Mutating a nanobody against a DUF4240 protein

Our target is the DUF4240 domain-containing protein from Capnocytophaga sputigena: MNNTDKEQWFWNIIANAKEDRELLRTILMEFSKDNIVTFQEIFVDLAAELQCDPFTNYIEESEDGVEDVSHWVVSKGRTYYEKILKHPELIPYSIKGNDSDSDTILYGIADEVCLDKYNDVTGIY

Our starting nanobody, numbered sequentially along its chain, is: QVQLVESGGGLVQAGGSLRLSCAASGFLPGASIVAWYRQAPGKEREWVAAIIVSKDSPKYADSVKGRFTISRDNAKNTVYLQMNSLKPEDTAVYYCYVLSGSTYWGQGTQVTVSA

Computed backbone of the complex, before any changes:
């Protein structure tokens, strides 16, 4: 798969997870270890684009706040992610204090599945 | 901001034991994975042990299986690594790791195992 095909594959998985951590876990349990690692690599790369200027100008000043917001934005899907890229000022200031927003963050499920199914970590963090 | 603080490292002879602790300061939203990694000089950081919190399921790298035990005390917000039958090749800086929407790393604690 080329990079464009890998991104479409990634965004299809995010869309099929419907912001539900348990549904994503079920989807990823069917994956090879290599595909779980690839999913995590793309997730981290996309989130990392939001963890620098200009986006961090609009996010609370904390590393965990920046990570939480970036992971949440990726979890919302491609359309929303691309909206934030085009309009950085629209990125949320914080995800704090809302259990339903925290429950929709899809980051970390790949590591859980990799540990559960393959007794190993993705190595991507 | 949450900080992870490791303690319990030190110098020990081969065959000995150490118990590492990792305490979280501040609020840490529900953890999904707690783990220990280590890094020996000139080597890449490697995974040692983890707990999948939702399953309360400990997992171990093959090199430590049967010798190390990971555990946690939720009331104390603390993760432990009991290291038995230590070998010189276990010499490394040991890092606590927590995944909870974000990733959190401790600063590390040195473990040195002499022959």
């Amino acid at each position: 798969m080329n990079n464009t095909d890998k991104e479409q594959w990634f965004w299809n998985i995010i869309a099929n997870a419907k912001e539900d951590r348990e549904l994503l876990r079920t989807i990823l349990m069917e994956f090879s270890k290599d595909n779980i690692v690839t999913f995590q690599e793309i997730f981290v790369d996309l989130a990392a684009e939001l963890q620098c200027d200009p986006f961090t100008n609009y996010i609370e000043e904390s590393e965990d706040g920046v990570e939480d917001v970036s992971h949440w934005v990726v979890s919302k899907g491609r359309t929303y992610y691309e909206k934030i890229l085009k309009h950085p000022e629209l990125i949320p200031y914080s995800i704090k204090g809302n259990d339903s927003d925290s429950d929709t963050i899809l980051y970390g499920i790949a590591d859980e599945v990799c540990l559960d199914k393959y007794n190993d970590v993705t190595g991507i963090y | 901001q949450v900080q992870l603080v490791e303690s319990g490292g030190g110098l020990v002879q081969a065959g000995g034991s150490l118990r590492l602790s990792c305490a979280a300061s501040g609020f840490l939203p529900g953890a999904s994975i707690v783990a220990w990694y280590r890094q020996a000089p000139g080597k890449e950081r490697e995974w040692v042990a983890a707990i999948i919190v939702s399953k309360d399921s400990p997992k171990y790298a093959d090199s430590v299986k049967g010798r190390f035990t990971i555990s946690r005390d939720n009331a104390k917000n603390t993760v432990y690594l009991q290291m038995n039958s230590l070998k010189p090749e276990d010499t490394a800086v040991y890092y606590c790791y927590v995944l909870s929407g974000s990733t959190y790393w401790g600063q590390g604690t040195q473990v040195t195992v002499s022959a």

Every structure and every change in binding that follows comes from computation, not from measurement.

We begin with K59F+Y97N, which is predicted to weaken binding relative to the starting nanobody, our reference. In CDR2, Phe59 keeps the lysine's contact with the target's Leu115 and reaches Asp116, but the binder's Ile52 and Lys55 stop leaning on that aspartate. In CDR3, Asn97 gives up the tyrosine's faint touch on the target's Asp111 and Tyr125. Either mutation could be responsible.

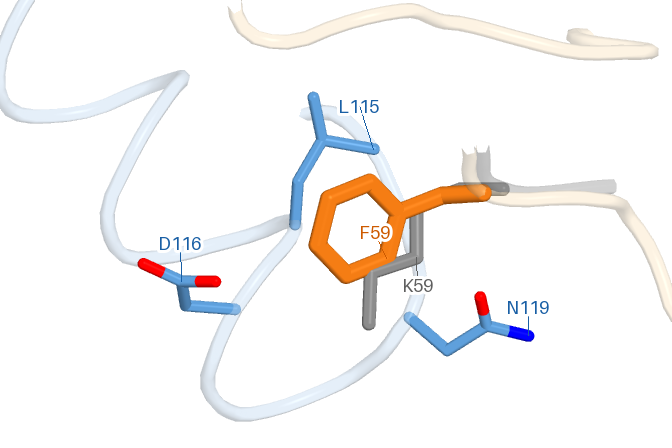
K59F near the target's Leu115, Asp116 and Asn119, with the old side chain gray, the new one orange and target residues blue. In every panel, a dashed line is a polar contact in that particular model; the text goes by what most predictions agree on, which may be fewer bonds.

Next comes I33K+Y104F, predicted to impair binding severely. The complex cannot be modelled reliably, so we can only reason from the old contacts. Ile33, in CDR1, rests against the target's Asp111, Glu112 and Leu115, and a lysine may fit that spot poorly despite the acids nearby. In CDR3, Phe104 lacks the hydroxyl that lets tyrosine hydrogen-bond to the target's Asp64.

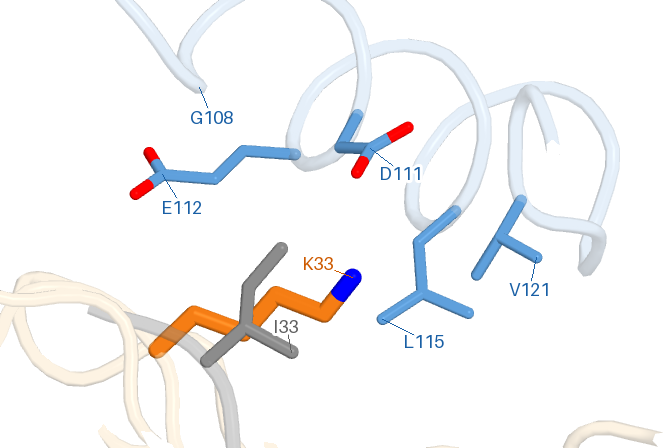
I33K with the target's Asp111, Glu112 and Leu115.

With G101N+S102R, both in CDR3, predicted binding is essentially unchanged. Asn101 adds a hydrogen bond to the target's Asp68 and a contact with Ile105. Arg102 trades the serine's hydrogen bonds for salt bridges to the target's Asp64 and Glu67, while the binder's Thr103 and Tyr104 lose their hydrogen bonds to those acids. The gains and losses seem to cancel.

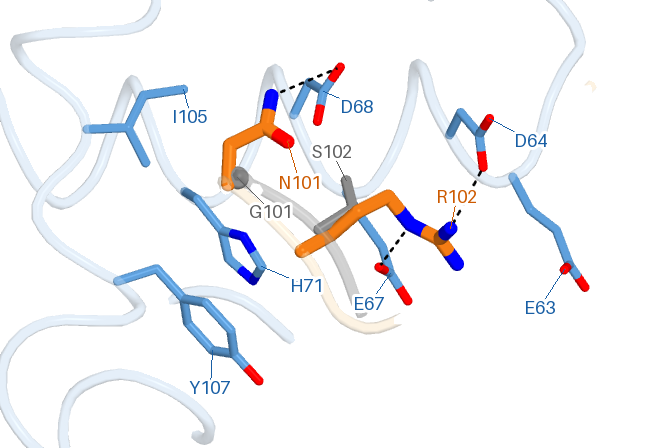
G101N+S102R among the target's Asp64, Glu67, Asp68, His71 and Ile105.

The design S54R+G101H is predicted to strengthen binding. Ser54, in CDR2, only grazes the target, whereas Arg54 is long enough to form a salt bridge with Glu112 and lie along Arg25, despite their like charges. His101 keeps the glycine's backbone hydrogen bond to the target's His71 and adds a ring that meets the target's Ser102 and Ile105. Together these additions probably outweigh losses such as the hydrogen bond from the binder's Ser32 to Glu112. We carry both mutations forward in a new reference.

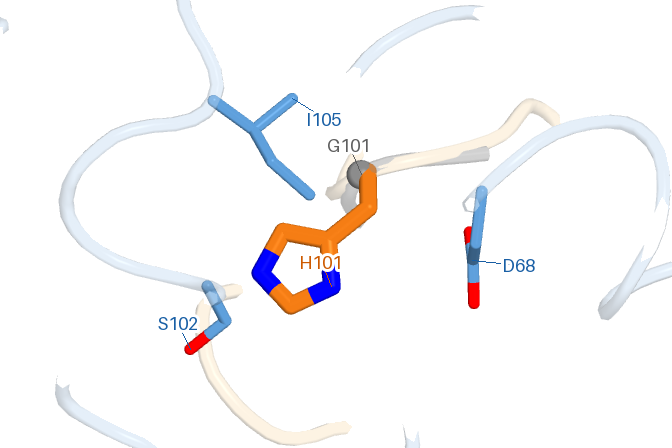
G101H beside the target's Asp68, Ser102 and Ile105.

Adding I33V+T103H makes little difference to predicted binding. The smaller Val33 lets go of the target's Asp111 but holds on to Glu112 and Leu115. In CDR3, His103 replaces the threonine's contact with the target's Tyr107 by a hydrogen bond and reaches Tyr125, while the binder's Ser102 loses contacts with Glu67 and Asp68. It looks like an even exchange.

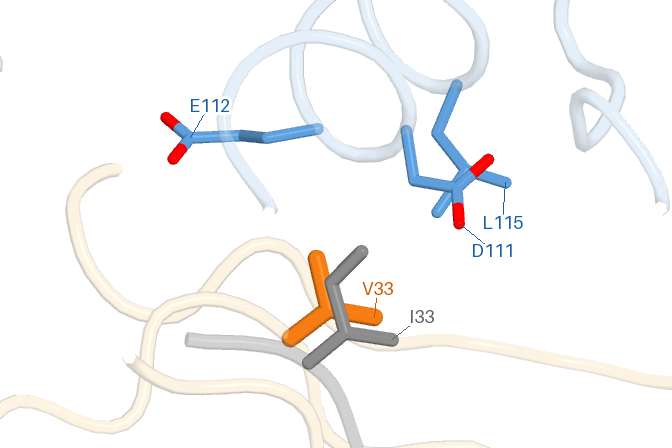
I33V with the target's Asp111, Glu112 and Leu115.

For S32D+I33V, the prediction stays level with the reference. Val33 behaves as before. Beside it, Asp32 turns the serine's marginal contact into a salt bridge with the target's Arg21, but also sits close to Glu112, so repulsion may offset the attraction.

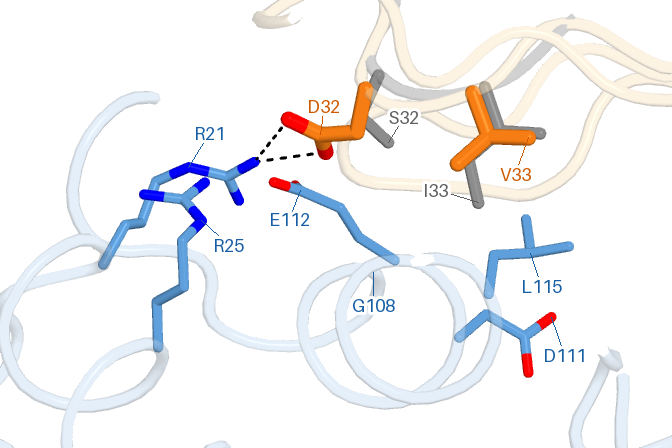
S32D+I33V near the target's Arg21, Asp111, Glu112 and Leu115.

The pair P29A+T103H is predicted to weaken binding sharply. His103 again engages the target's Tyr107 and Tyr125, and neither proline nor alanine at position 29 has a lasting target contact. Farther off, the framework's Trp47 loses the target's Asp120 and Val121, and Tyr60 loses its backbone hydrogen bond to Asn119. Since His103 was tolerated earlier, the proline may help shape CDR1, but the local contacts do not explain this result.

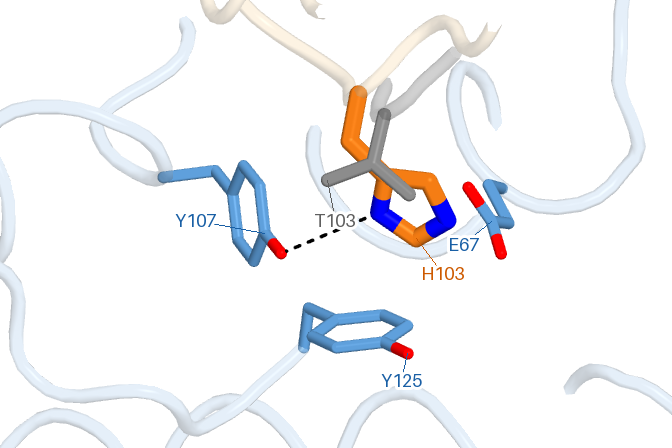
T103H with the target's Glu67, Tyr107 and Tyr125.

Now take I52Y+R54T in CDR2, which is predicted to impair binding greatly. Tyr52 gains a hydrogen bond to the target's Arg25 but drops the isoleucine's contact with Asp116. Thr54 no longer engages the target, so the salt bridge to Glu112 goes, and the binder's Tyr60 again loses its bond to Asn119. The bulky ring, the missing charge or both may be to blame.

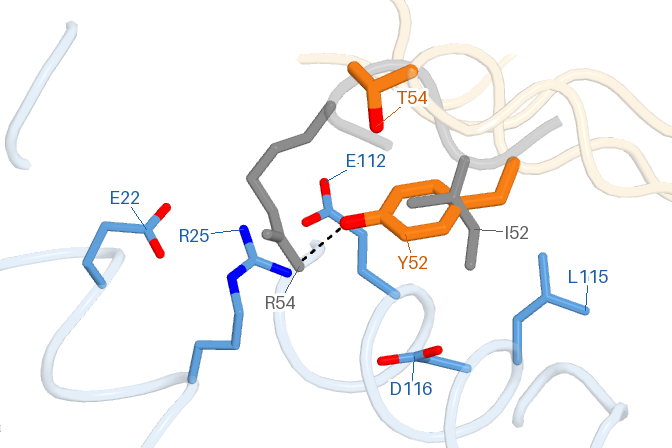
I52Y+R54T facing the target's Arg25, Glu112, Leu115 and Asp116.

Predicted binding holds steady with S102L+Y104I. The binder's Leu102 lies against the target's Asp64 and Glu67 in place of the serine's hydrogen bonds, and Ile104 loses the tyrosine's contact with Asp64. Meanwhile the binder's His101 and Thr103 pick up hydrogen bonds to Asp68 and Glu67. This stretch of CDR3 appears able to share out its contacts in several ways.

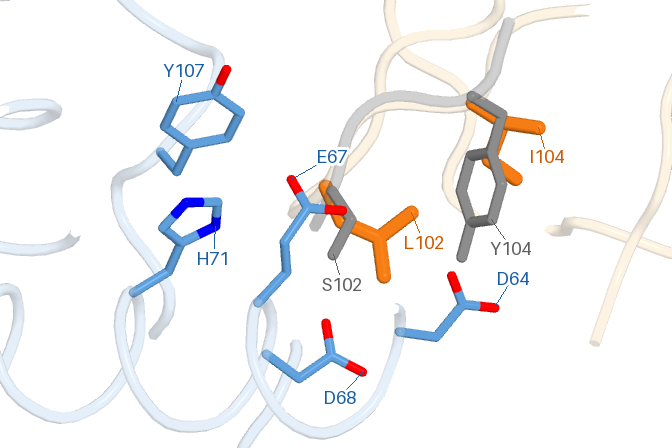
S102L+Y104I near the target's Asp64, Glu67 and Asp68.

Then we have S32P+Y104R, predicted to weaken binding. Pro32 settles against the target's Glu112, which the serine only brushed, and Arg104 adds salt bridges to Asp64 and Asp68. These look like gains, so the contacts do not account for the outcome. One possibility is that proline strains the CDR1 backbone.

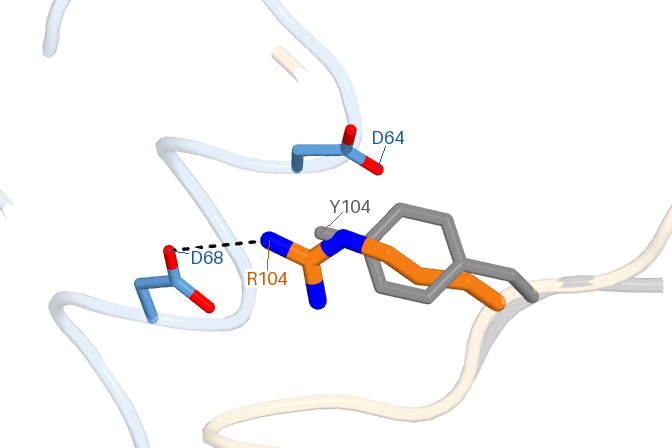
Y104R with the target's Asp64 and Asp68.

The combination L99F+Y104W is predicted to impair binding badly. In CDR3, Phe99 touches the same target residues as the leucine, Tyr107, Gly108 and Asp111, and Trp104 adds a hydrogen bond to Asp64. Yet the binder's His101, Ser102 and Thr103 each lose a close contact, which suggests that the larger rings crowd the loop.

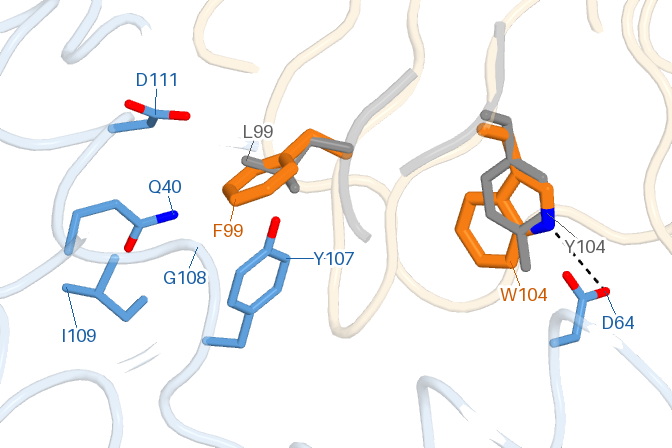
L99F+Y104W with the target's Asp64, Tyr107, Gly108 and Asp111.

Turning to I33D+Y104H, we see binding predicted to weaken drastically. No trustworthy complex emerges. Asp33 would put a negative charge beside the target's Asp111 and Glu112 and take a hydrophobic partner from Leu115. Both charges tried at position 33 give this outcome, though each comes with a mutation at 104 that could contribute.

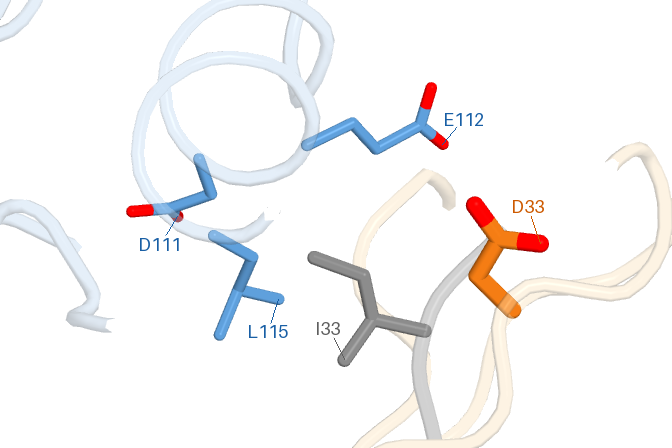
I33D beside the target's Asp111, Glu112 and Leu115.

R54D+L99P is predicted to impair binding heavily, and its placement on the target is too uncertain to read. Asp54 reverses the charge that paired with the target's Glu112. Pro99 removes the leucine that covered the target's Tyr107, Gly108 and Asp111, and may distort CDR3 as well.

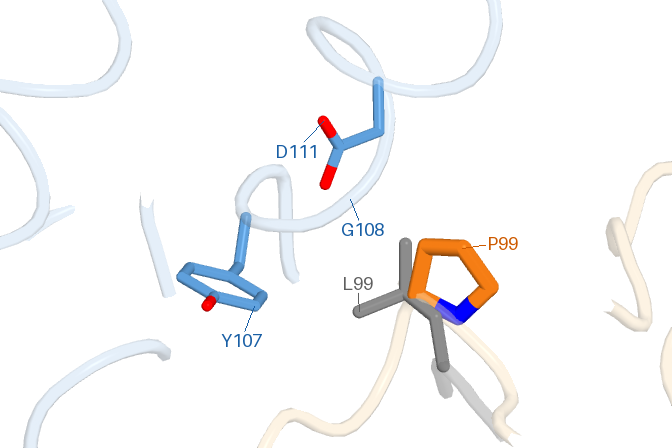
L99P near the target's Tyr107, Gly108 and Asp111.

With A50G+R54K in CDR2, binding is predicted to weaken. Gly50 lacks the methyl group that touched the target's Leu115. Lys54 stays positive, but pairs with the target's Glu22 instead of Glu112, and remains near Arg25 without resting against it. Keeping the charge may not be enough, although the lost methyl could also explain the drop.

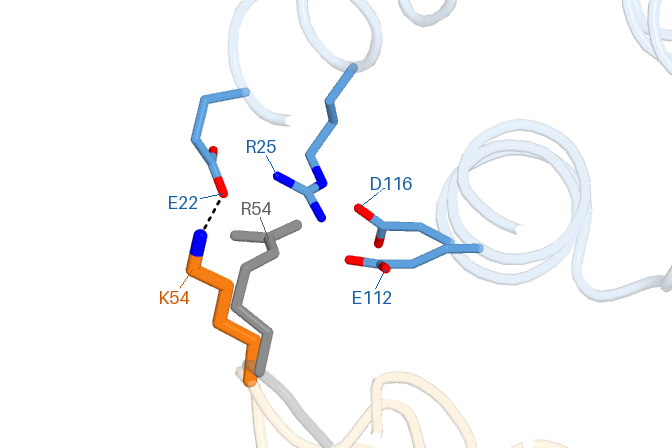
R54K among the target's Glu22, Arg25, Glu112 and Asp116.

The mutations I33L+I52V are predicted to impair binding. Both side chains stay hydrophobic and still meet the target's Leu115, but Leu33 loses Glu112, and the shorter Val52 loses Glu112 and Asp116. Shape seems to matter along this helix, as well as hydrophobicity.

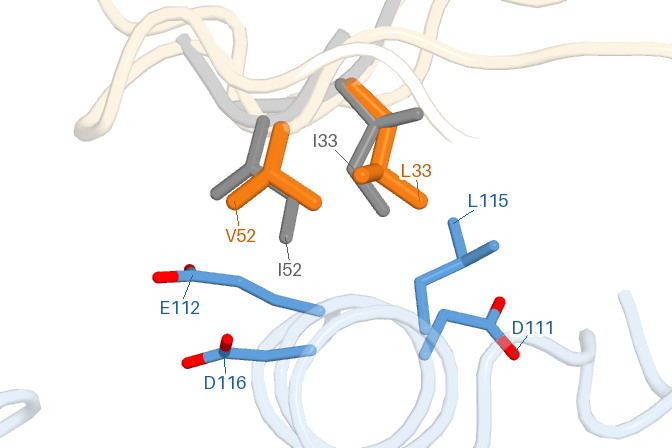
I33L+I52V against the target's Asp111, Glu112, Leu115 and Asp116.

For T103K+Y104K, the change is predicted to improve binding. Lys103 gives up the threonine's contact with the target's Tyr107, but forms a salt bridge and a backbone hydrogen bond with Glu67 and reaches Tyr125. Lys104 forms a salt bridge with the target's Asp64, where the tyrosine only rested, and the binder's His101 gains a hydrogen bond to Asp68. Flexible positive side chains plausibly suit this acidic helix, though we cannot divide the credit between them. This design becomes the reference.

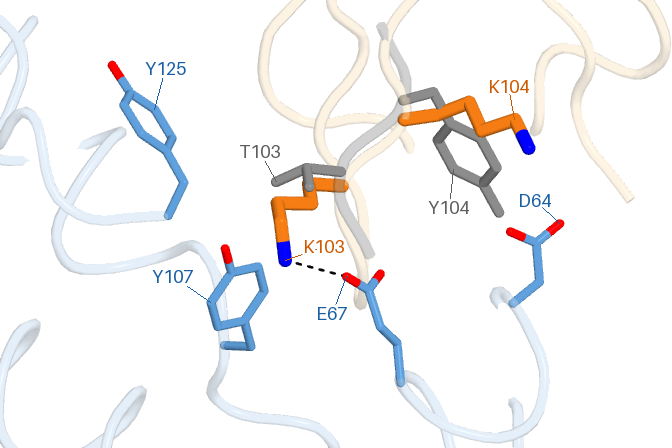
T103K+Y104K with the target's Asp64, Glu67, Tyr107 and Tyr125.

That makes S54R+G101H+T103K+Y104K the best design overall, with a confidently modelled interface and much stronger predicted binding than the starting nanobody: QVQLVESGGGLVQAGGSLRLSCAASGFLPGASIVAWYRQAPGKEREWVAAIIVRKDSPKYADSVKGRFTISRDNAKNTVYLQMNSLKPEDTAVYYCYVLSHSKKWGQGTQVTVSA

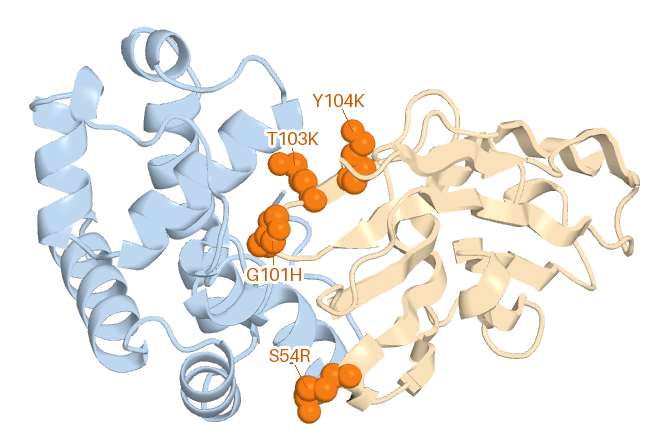
The whole final complex, with the target pale blue, the binder pale orange and the side chains that differ from the start as orange spheres.

So what does this target want? The predictions favor a closely fitted hydrophobic core around its Leu115, supplied by the binder's Ile33, Trp47, Ala50 and Ile52, with valine tolerated at 33. Beside that core, the binder's Leu99 covers the target's Tyr107, Gly108 and Asp111, Tyr60 bonds through its backbone to Asn119, and Tyr37, Tyr97 and Trp105 gather around Tyr125.

At the edges, they favor positive side chains that reach particular acids on the target: Arg54 to Glu112, Lys55 to Asp116, Lys103 to Glu67 and Lys104 to Asp64. The binder's His101 contributes a hydrogen bond to Asp68 and a contact with Ile105, while its position 102 appears permissive. Extra salt bridges alone guarantee nothing, as the designs with Asp32, Arg102 and Arg104 show.

Because the mutations come in pairs, the cautions are provisional. The predictions disfavor designs that put a charge at binder position 33, a large ring at 52 or 99, or a proline at 32 or 99, and those that trim Ala50 or Ile52 or replace Pro29 or Arg54.